The target was the pyridoxamine 5'-phosphate oxidase-related FMN-binding protein from Actinomycetes.

Target sequence: MTEGERDRQLQVLDVDECYRLLATEQIGRLGVNAEHYPLIFPVNFALDGTTIVIRTDTGTKLSAADHANVTFEVDQIDRGTRAGWSVLVRGLAEEVTAEHRAELVERTRASGVEPWAPGEHGHWMRLIPQQISGRRIVPGRLPPAFEPAAYP

Starting nanobody, numbered sequentially along the chain: QVQLVESGGGLVQAGGSLRLSCAASRRLSSLNAVAWFRQAPGKEREFVAKILILLDYPTYGDSVKGRFTISRDNAEYLVYLQMDSLKPEDTAVYYCAAAPGGGFSPSAEEFDYWGQGTQVTVSS

Folding the sequences together gives this model.
Amino acid sequence: MTEGERDRQLQVLDVDECYRLLATEQIGRLGVNAEHYPLIFPVNFALDGTTIVIRTDTGTKLSAADHANVTFEVDQIDRGTRAGWSVLVRGLAEEVTAEHRAELVERTRASGVEPWAPGEHGHWMRLIPQQISGRRIVPGRLPPAFEPAAYP
Amino acid sequence: QVQLVESGGGLVQAGGSLRLSCAASRRLSSLNAVAWFRQAPGKEREFVAKILILLDYPTYGDSVKGRFTISRDNAEYLVYLQMDSLKPEDTAVYYCAAAPGGGFSPSAEEFDYWGQGTQVTVSS
């Protein structure tokens, strides 16, 4: 089978590729269990090692995520090609405050998270990863052009 | 401020096995990665294996893939290197190293703490 006859392909990504993709983005989706629902919030993030650093405001997502198992997802989808990728992280989230060790506080704040939305973003969380997985959908090859003799 | 002590080295015949241990002076979960490197006489230090601690995710150098396995103890102070199907070319001093921080795929330069090394000699 030549590569020219395949439809779209699903690739399972290894850990290194998952993190490489995460490093290209600044907005992700934090999943928390709160108010009897699995809630999903857009959040600013950056990486510190394998840890996800999230900058956010106060409210439901902060209180529900602190010391909790959470999920974190980033994707990029090209609607024209119907291809793209997604990365899912599962782990434990914890707020980092001034009461933590100075090194941890400094490293957390130095991660470079840049808030895009207006508002107060004075709270920092770290997602300590337990699992990461990712998938990529690549465009299929175009079919060979019809030979002119194939038309009547 | 991480102390690492390797053990388990020795003399073994080709085709044999050894397990190296690396004891860390602090909890592994406080580290980003632990790795094994080796250096044979007259050669540059070579990457053998590393484990991303929080994810329990190993990666290996090409020369040892399929023969060596890096793992960690549930007590969170020991990292192991199981070496199977040993060849004379595996003869070297093996070093344990730790990266408490750094990037998500630490390179050799990001390992700040090193053990004293343990000799592995594989006879033909």
């Amino acid at each position: 089978m030549t590569e020219g006859e395949r439809d779209r392909q699903l690739q399972v990504l290894d850990v290194d590729e998952c993190y490489r993709l995460l490093a290209t983005e600044q907005i992700g989706r934090l999943g928390v269990n709160a108010e009897h629902y699995p809630l999903i919030f857009p959040v600013n993030f950056a990486l510190d090692g394998t840890t996800i650093v999230i900058r956010t405001d106060t409210g439901t997502k902060l209180s529900a995520a602190d010391h909790a198992n959470v999920t974190f997802e980033v994707d990029q989808i090209d609607r024209g090609t119907r291809a793209g990728w997604s990365v899912l992280v599962r782990g434990l989230a914890e707020e980092v405050t001034a009461e933590h060790r100075a090194e941890l506080v400094e490293r957390t704040r130095a991660s470079g998270v840049e808030p895009w939305a207006p508002g107060e973003h004075g709270h920092w969380m770290r997602l300590i990863p337990q699992q990461i997985s990712g998938r990529r959908i690549v465009p299929g090859r175009l079919p060979p052009a019809f030979e002119p003799a194939a038309y009547p | 401020q991480v102390q690492l002590v390797e053990s388990g080295g020795g003399l073994v015949q080709a085709g044999g096995s050894l397990r190296l241990s690396c004891a860390a002076s602090r909890r592994l979960s406080s580290l980003n990665a632990v790795a094994w490197f080796r250096q044979a006489p007259g050669k540059e230090r070579e990457f053998v294996a590393k484990i991303l601690i929080l994810l329990d995710y190993p990666t290996y150098g090409d020369s040892v893939k399929g023969r060596f396995t890096i793992s960690r103890d549930n007590a969170e102070y020991l990292v192991y290197l199981q070496m199977d199907s040993l060849k004379p070319e595996d003869t070297a001093v093996y070093y344990c190293a730790a990266a408490p921080g750094g990037g998500f795929s630490p390179s050799a330069e990001e390992f700040d703490y090193w053990g004293q090394g343990t000799q592995v000699t594989v006879s033909s």

All structures and binding outcomes described here were predicted by computation, and none was measured in an assay.

## Mutant 1: S30W and P100K

The S30W/P100K mutant, set against the starting nanobody, was predicted to be a far weaker binder. Neither S30 in CDR1 nor P100 in CDR3 had made a stable contact with the target, and the mutant could not be placed reliably, so contacts did not explain the loss. The starting nanobody remained the working design.

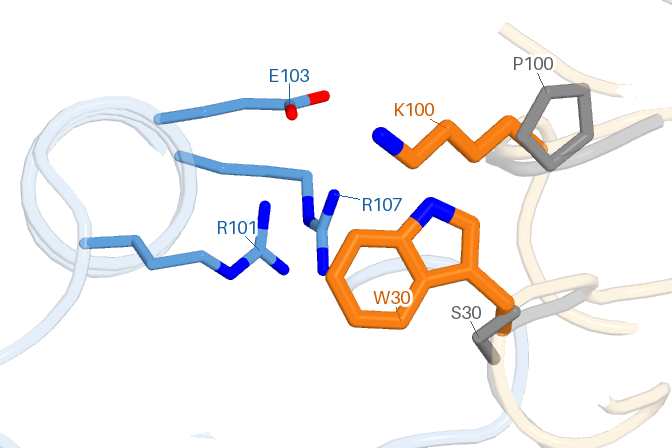
S30W and P100K are overlaid on the earlier pose near target R101, E103 and R107, with old side chains gray, new ones orange and target residues blue. Dashes in these pictures mark polar contacts in a single prediction; some don't hold up in repeat predictions, and the text doesn't count them.

## Mutant 2: L54M and L55N

By the model's reckoning, the L54M/L55N mutant bound far more weakly than the working design, and it was discarded. In CDR2, L54 had rested against target I128 and P129, and L55 against target Y19, T50 and P129 through I132. No reliable complex emerged, possibly because polar asparagine was a poor replacement for leucine on this partly hydrophobic surface.

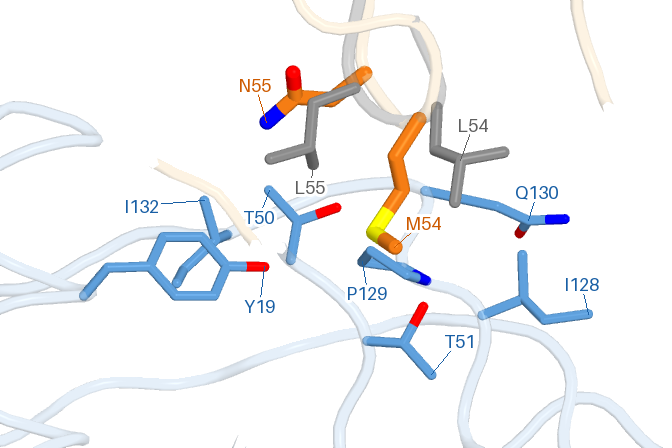
L54M and L55N are overlaid on the earlier pose near target Y19, T50, I128 and P129.

## Mutant 3: G101R and S105G

Under G101R and S105G, both in CDR3, predicted affinity rose sharply, and this mutant became the working design. G101 had made no lasting contact, whereas the arginine formed a salt bridge with target D48, despite lying near the like charge of target R107. Binder position 105 only grazed the target before and after.

Elsewhere, binder K50 gained a salt bridge with target D16, S30 a backbone hydrogen bond to target R107, and F104 a contact with target G49. Binder L54 and L55 lost some packing. The new charge pairs plausibly outweighed that loss, although the two substitutions were not separated.

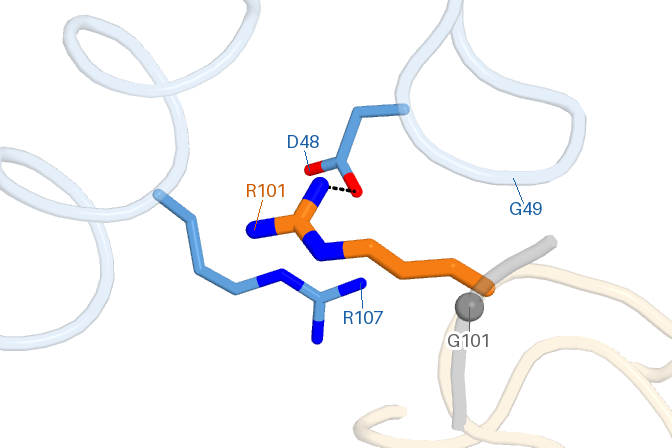
G101R is shown near target D48, G49 and R107, with the old binder overlaid on the new pose.

## Mutant 4: N32Y and K50N

The N32Y/K50N mutant was predicted to be a far worse binder than the working design and was not kept. N32 in CDR1 had lain against target G49 and hydrogen-bonded to the backbone of target T50, while K50 in CDR2 had paired with target D16. The mutant had no dependable pose. Crowding by tyrosine, loss of the lysine's charge, or both could have been responsible.

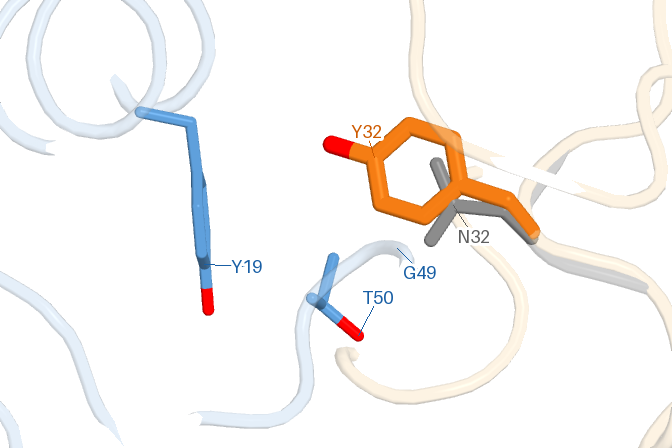
N32Y is overlaid on the earlier pose near target Y19, G49 and T50.

## Mutant 5: S30W and T59K

Within the binder, S30W and T59K increased predicted affinity, and both were carried forward. W30 kept the backbone hydrogen bond to target R107 and added packing and a hydrogen bond with target E103, as its broad ring and indole NH allowed. In CDR2, T59 had only brushed target D16, but the longer, positive K59 formed salt bridges with target D14 and D16. Either substitution could have contributed.

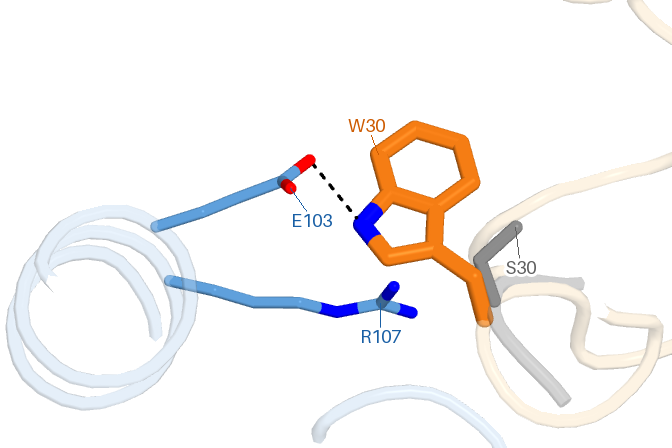
S30W is shown beside target E103 and R107.

## Mutant 6: R26Y and L55I

The R26Y/L55I mutant, set against the working design, was a weaker predicted binder and was dropped. In CDR1, the salt bridge from R26 to target E103 became a hydrogen bond, although binder R27 now paired with that glutamate. I55 kept contact with target T50 and P129 but lost Y19, Q130 and Q131, suggesting that a β-branched side chain filled this site less well than leucine.

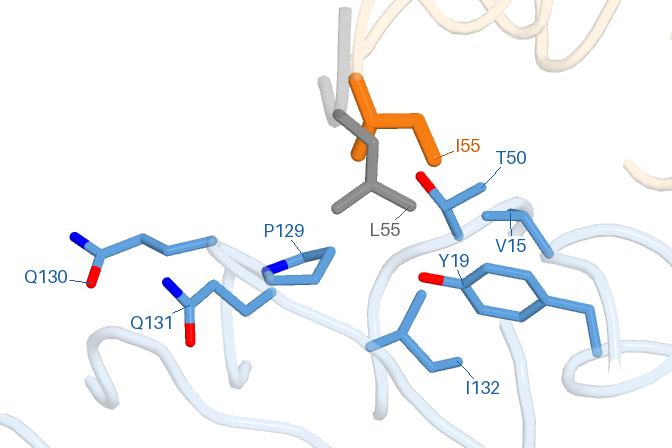
L55I is shown among target Y19, T50, P129, Q130 and Q131.

## Mutant 7: L52P and F104Y

By the model's reckoning, the L52P/F104Y mutant bound far more weakly, so the working design stood. L52 in CDR2 had only skimmed target V15, D16 and T50, while F104 in CDR3 had sat against target Y19, G49 and T50. No trustworthy complex was obtained. Proline may have distorted CDR2, or the added hydroxyl may have fitted poorly.

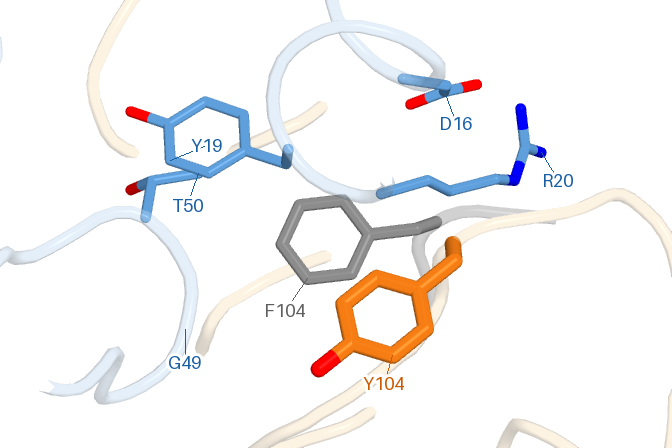
F104Y is overlaid on the earlier pose near target Y19, G49 and T50.

## Mutant 8: W30M, L55F and Y57L

Under W30M, L55F and Y57L, predicted affinity fell steeply, and none was retained. M30 still touched target E103 but lacked the indole's hydrogen bond to it. F55 gained contact with target V15 and I132 while losing Q130 and Q131, and L57 in CDR2 met target V15 as the tyrosine had. The missing bond and altered packing may both have mattered.

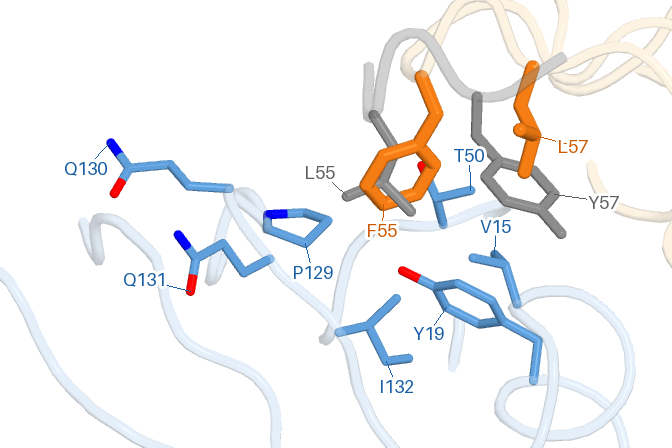
L55F and Y57L are shown near target V15, Y19, P129 and I132.

## Mutant 9: W30S, K59T and R101G

The W30S/K59T/R101G mutant was predicted to be a far worse binder than the working design and was set aside. These reversions removed the salt bridges from positions 59 and 101 to target D14, D16 and D48, and left S30 only grazing target E103 and R107. Binder R26 also lost its pairing with target E103, and P100 its backbone hydrogen bond to target R107. Only S105G remained of the earlier changes, and it evidently could not sustain the gains alone.

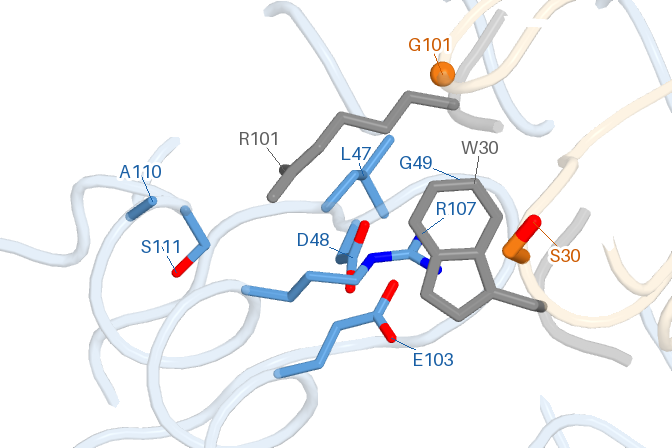
R101G and W30S are shown near target D48, G49, E103 and R107.

## Mutant 10: L52R and L54E

Within the binder, L52R and L54E greatly decreased predicted affinity, and both were discarded. L52 had made only glancing contacts, and L54 had leaned on target P129. The mutant could not be positioned with confidence, perhaps because charged groups were costly to bury near target V15 and P129.

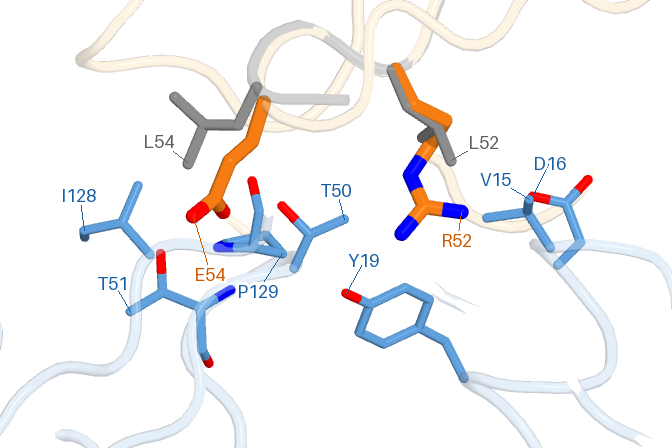
L52R and L54E are overlaid on the earlier pose near target V15, D16, T50 and P129.

## Mutant 11: W30R and R101F

The W30R/R101F mutant, set against the working design, was a far weaker predicted binder and was not adopted. R30 formed a salt bridge with target E103 but brought positive charge close to target R107. F101 lay against target R107 and could not replace the salt bridge to target D48. Binder R26 also lost its pairing with target E103, so the new charge pair appeared to be poor compensation.

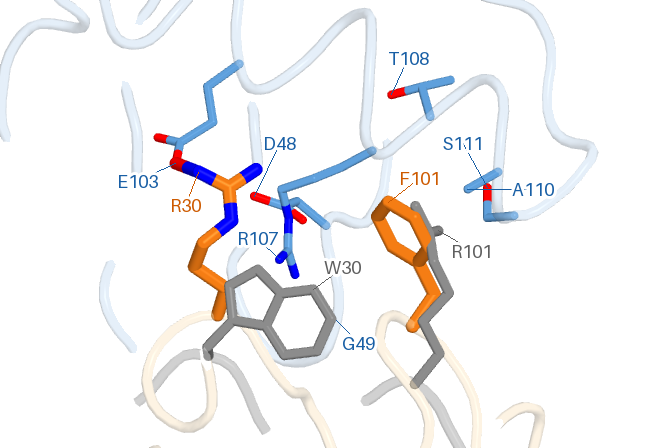
W30R and R101F are shown near target D48, E103 and R107.

## Mutant 12: L54G and F104W

By the model's reckoning, the L54G/F104W mutant bound far more weakly than the working design, which was retained. G54 lost the leucine's contact with target P129, and the larger W104 kept target Y19 and T50 but exchanged G49 for R20. Binder R26, W30 and L55 lost contacts with target E103, R107 and Q130, respectively, suggesting that the nanobody had shifted in its site.

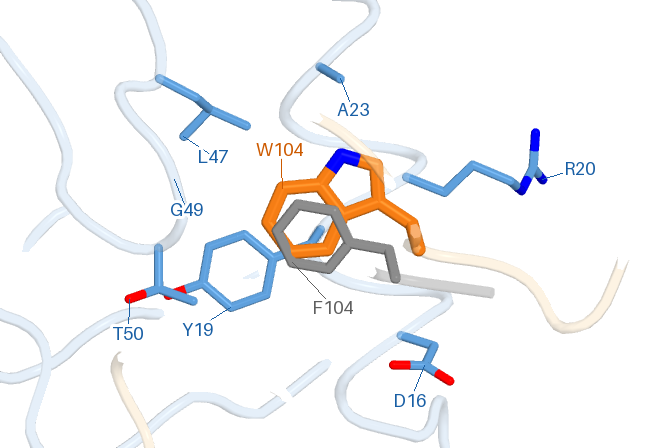
F104W is shown near target Y19, R20, G49 and T50.

## Mutant 13: L55I and G105D

Under L55I and G105D, predicted affinity dropped sharply, and neither was kept. L55 had spanned target Y19, T50 and P129 through Q131, whereas G105 had no persistent contact. No credible pose was found. Because L55I had still allowed one in mutant 6, the aspartate probably added to the damage, perhaps through repulsion by target D16.

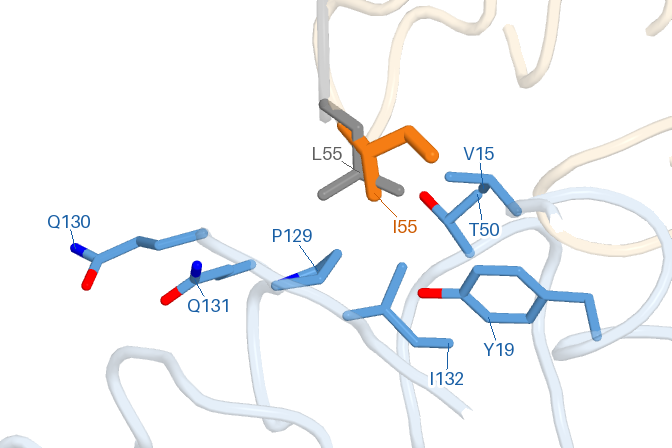
L55I is overlaid on the earlier pose near target Y19, T50 and P129.

## Mutant 14: N32Q and G105L

The N32Q/G105L mutant was predicted to be a far worse binder than the working design and was dropped. It also lacked a reliable pose. The longer glutamine may have overshot the hydrogen bond from binder N32 to the target T50 backbone, or leucine may have hindered a CDR3 conformation that glycine allowed.

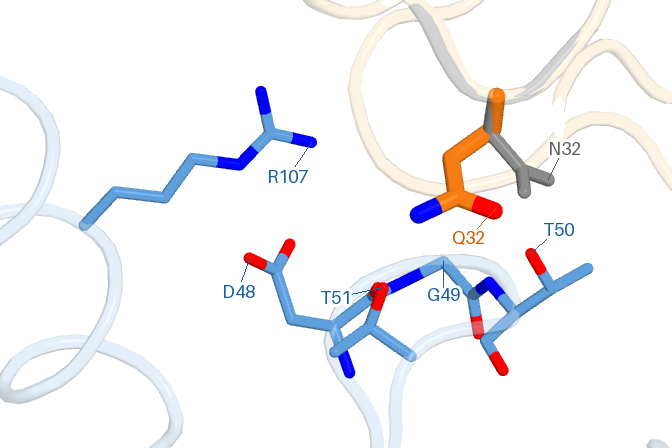
N32Q is overlaid on the earlier pose near target G49 and T50.

## Mutant 15: Y57T, R101L and F104D

Within the binder, Y57T, R101L and F104D greatly lowered predicted affinity, and the working design was unchanged. Together they removed the rings that had met target V15 and Y19 and the charge that had paired with target D48. The mutant could not be placed convincingly, and the cost of each substitution remained unknown.

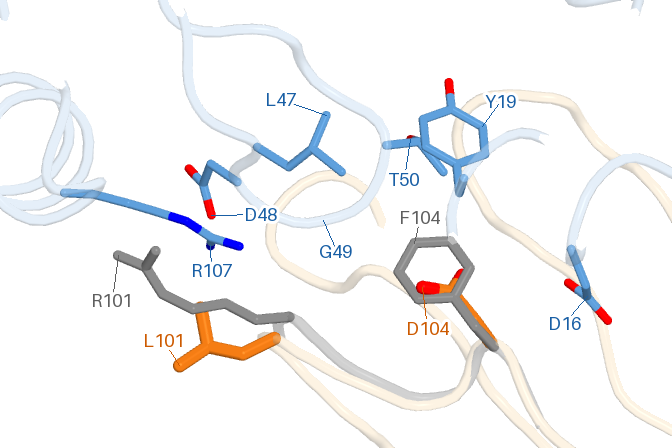
R101L and F104D are overlaid on the earlier pose near target Y19, D48, G49 and R107.

## Mutant 16: D56G, P100K and F111Y

The D56G/P100K/F111Y mutant, set against the working design, was a stronger predicted binder and replaced it. K100 kept the backbone hydrogen bond to target R107 and added packing against that residue. Neither position 56 in CDR2 nor position 111 in CDR3 held a target contact before or after, so contacts explained the gain only partly. S30W and P100K had fared poorly together in mutant 1, which suggested that their effects depended on the surrounding sequence.

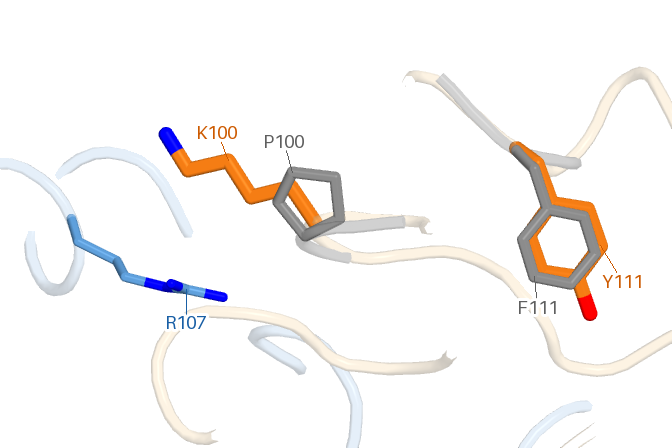
P100K and F111Y are shown with target R107.

## Final design and the target's preferences

Mutant 16 was the best design overall. It carried S30W, D56G, T59K, P100K, G101R, S105G and F111Y, had a confidently modelled interface, and was predicted to bind far better than the starting nanobody.

Final sequence: QVQLVESGGGLVQAGGSLRLSCAASRRLSWLNAVAWFRQAPGKEREFVAKILILLGYPKYGDSVKGRFTISRDNAEYLVYLQMDSLKPEDTAVYYCAAAKRGGFGPSAEEYDYWGQGTQVTVSS

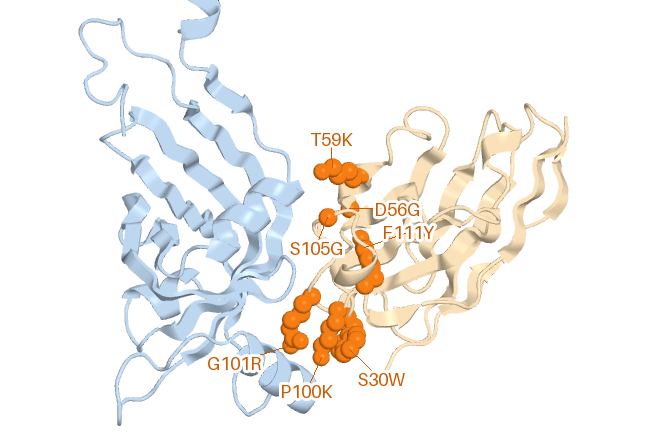
The final complex is shown with the target pale blue, the binder pale orange and side chains that differ from the start as orange spheres.

The predictions favored positive binder side chains facing the target's acidic residues: K50 and K59 at D16, K59 also at D14, R101 at D48, and R26 at E103. They also favored binder W30, whose ring both touched and hydrogen-bonded to target E103, and backbone hydrogen bonds from binder positions 30 and 100 to target R107.

Around target V15, Y19, G49, T50 and P129, the preferred binder residues were the original ones: leucine at 55, aromatic rings at 57 and 104, and a short hydrogen-bonding asparagine at 32. Designs fared worse when they resized these side chains, placed charged or more polar groups at binder positions 52, 54, 55 or 104, gave up the arginine at 101, or replaced G105 with aspartate or leucine. Because substitutions were always made in combination, these preferences were inferences about each position.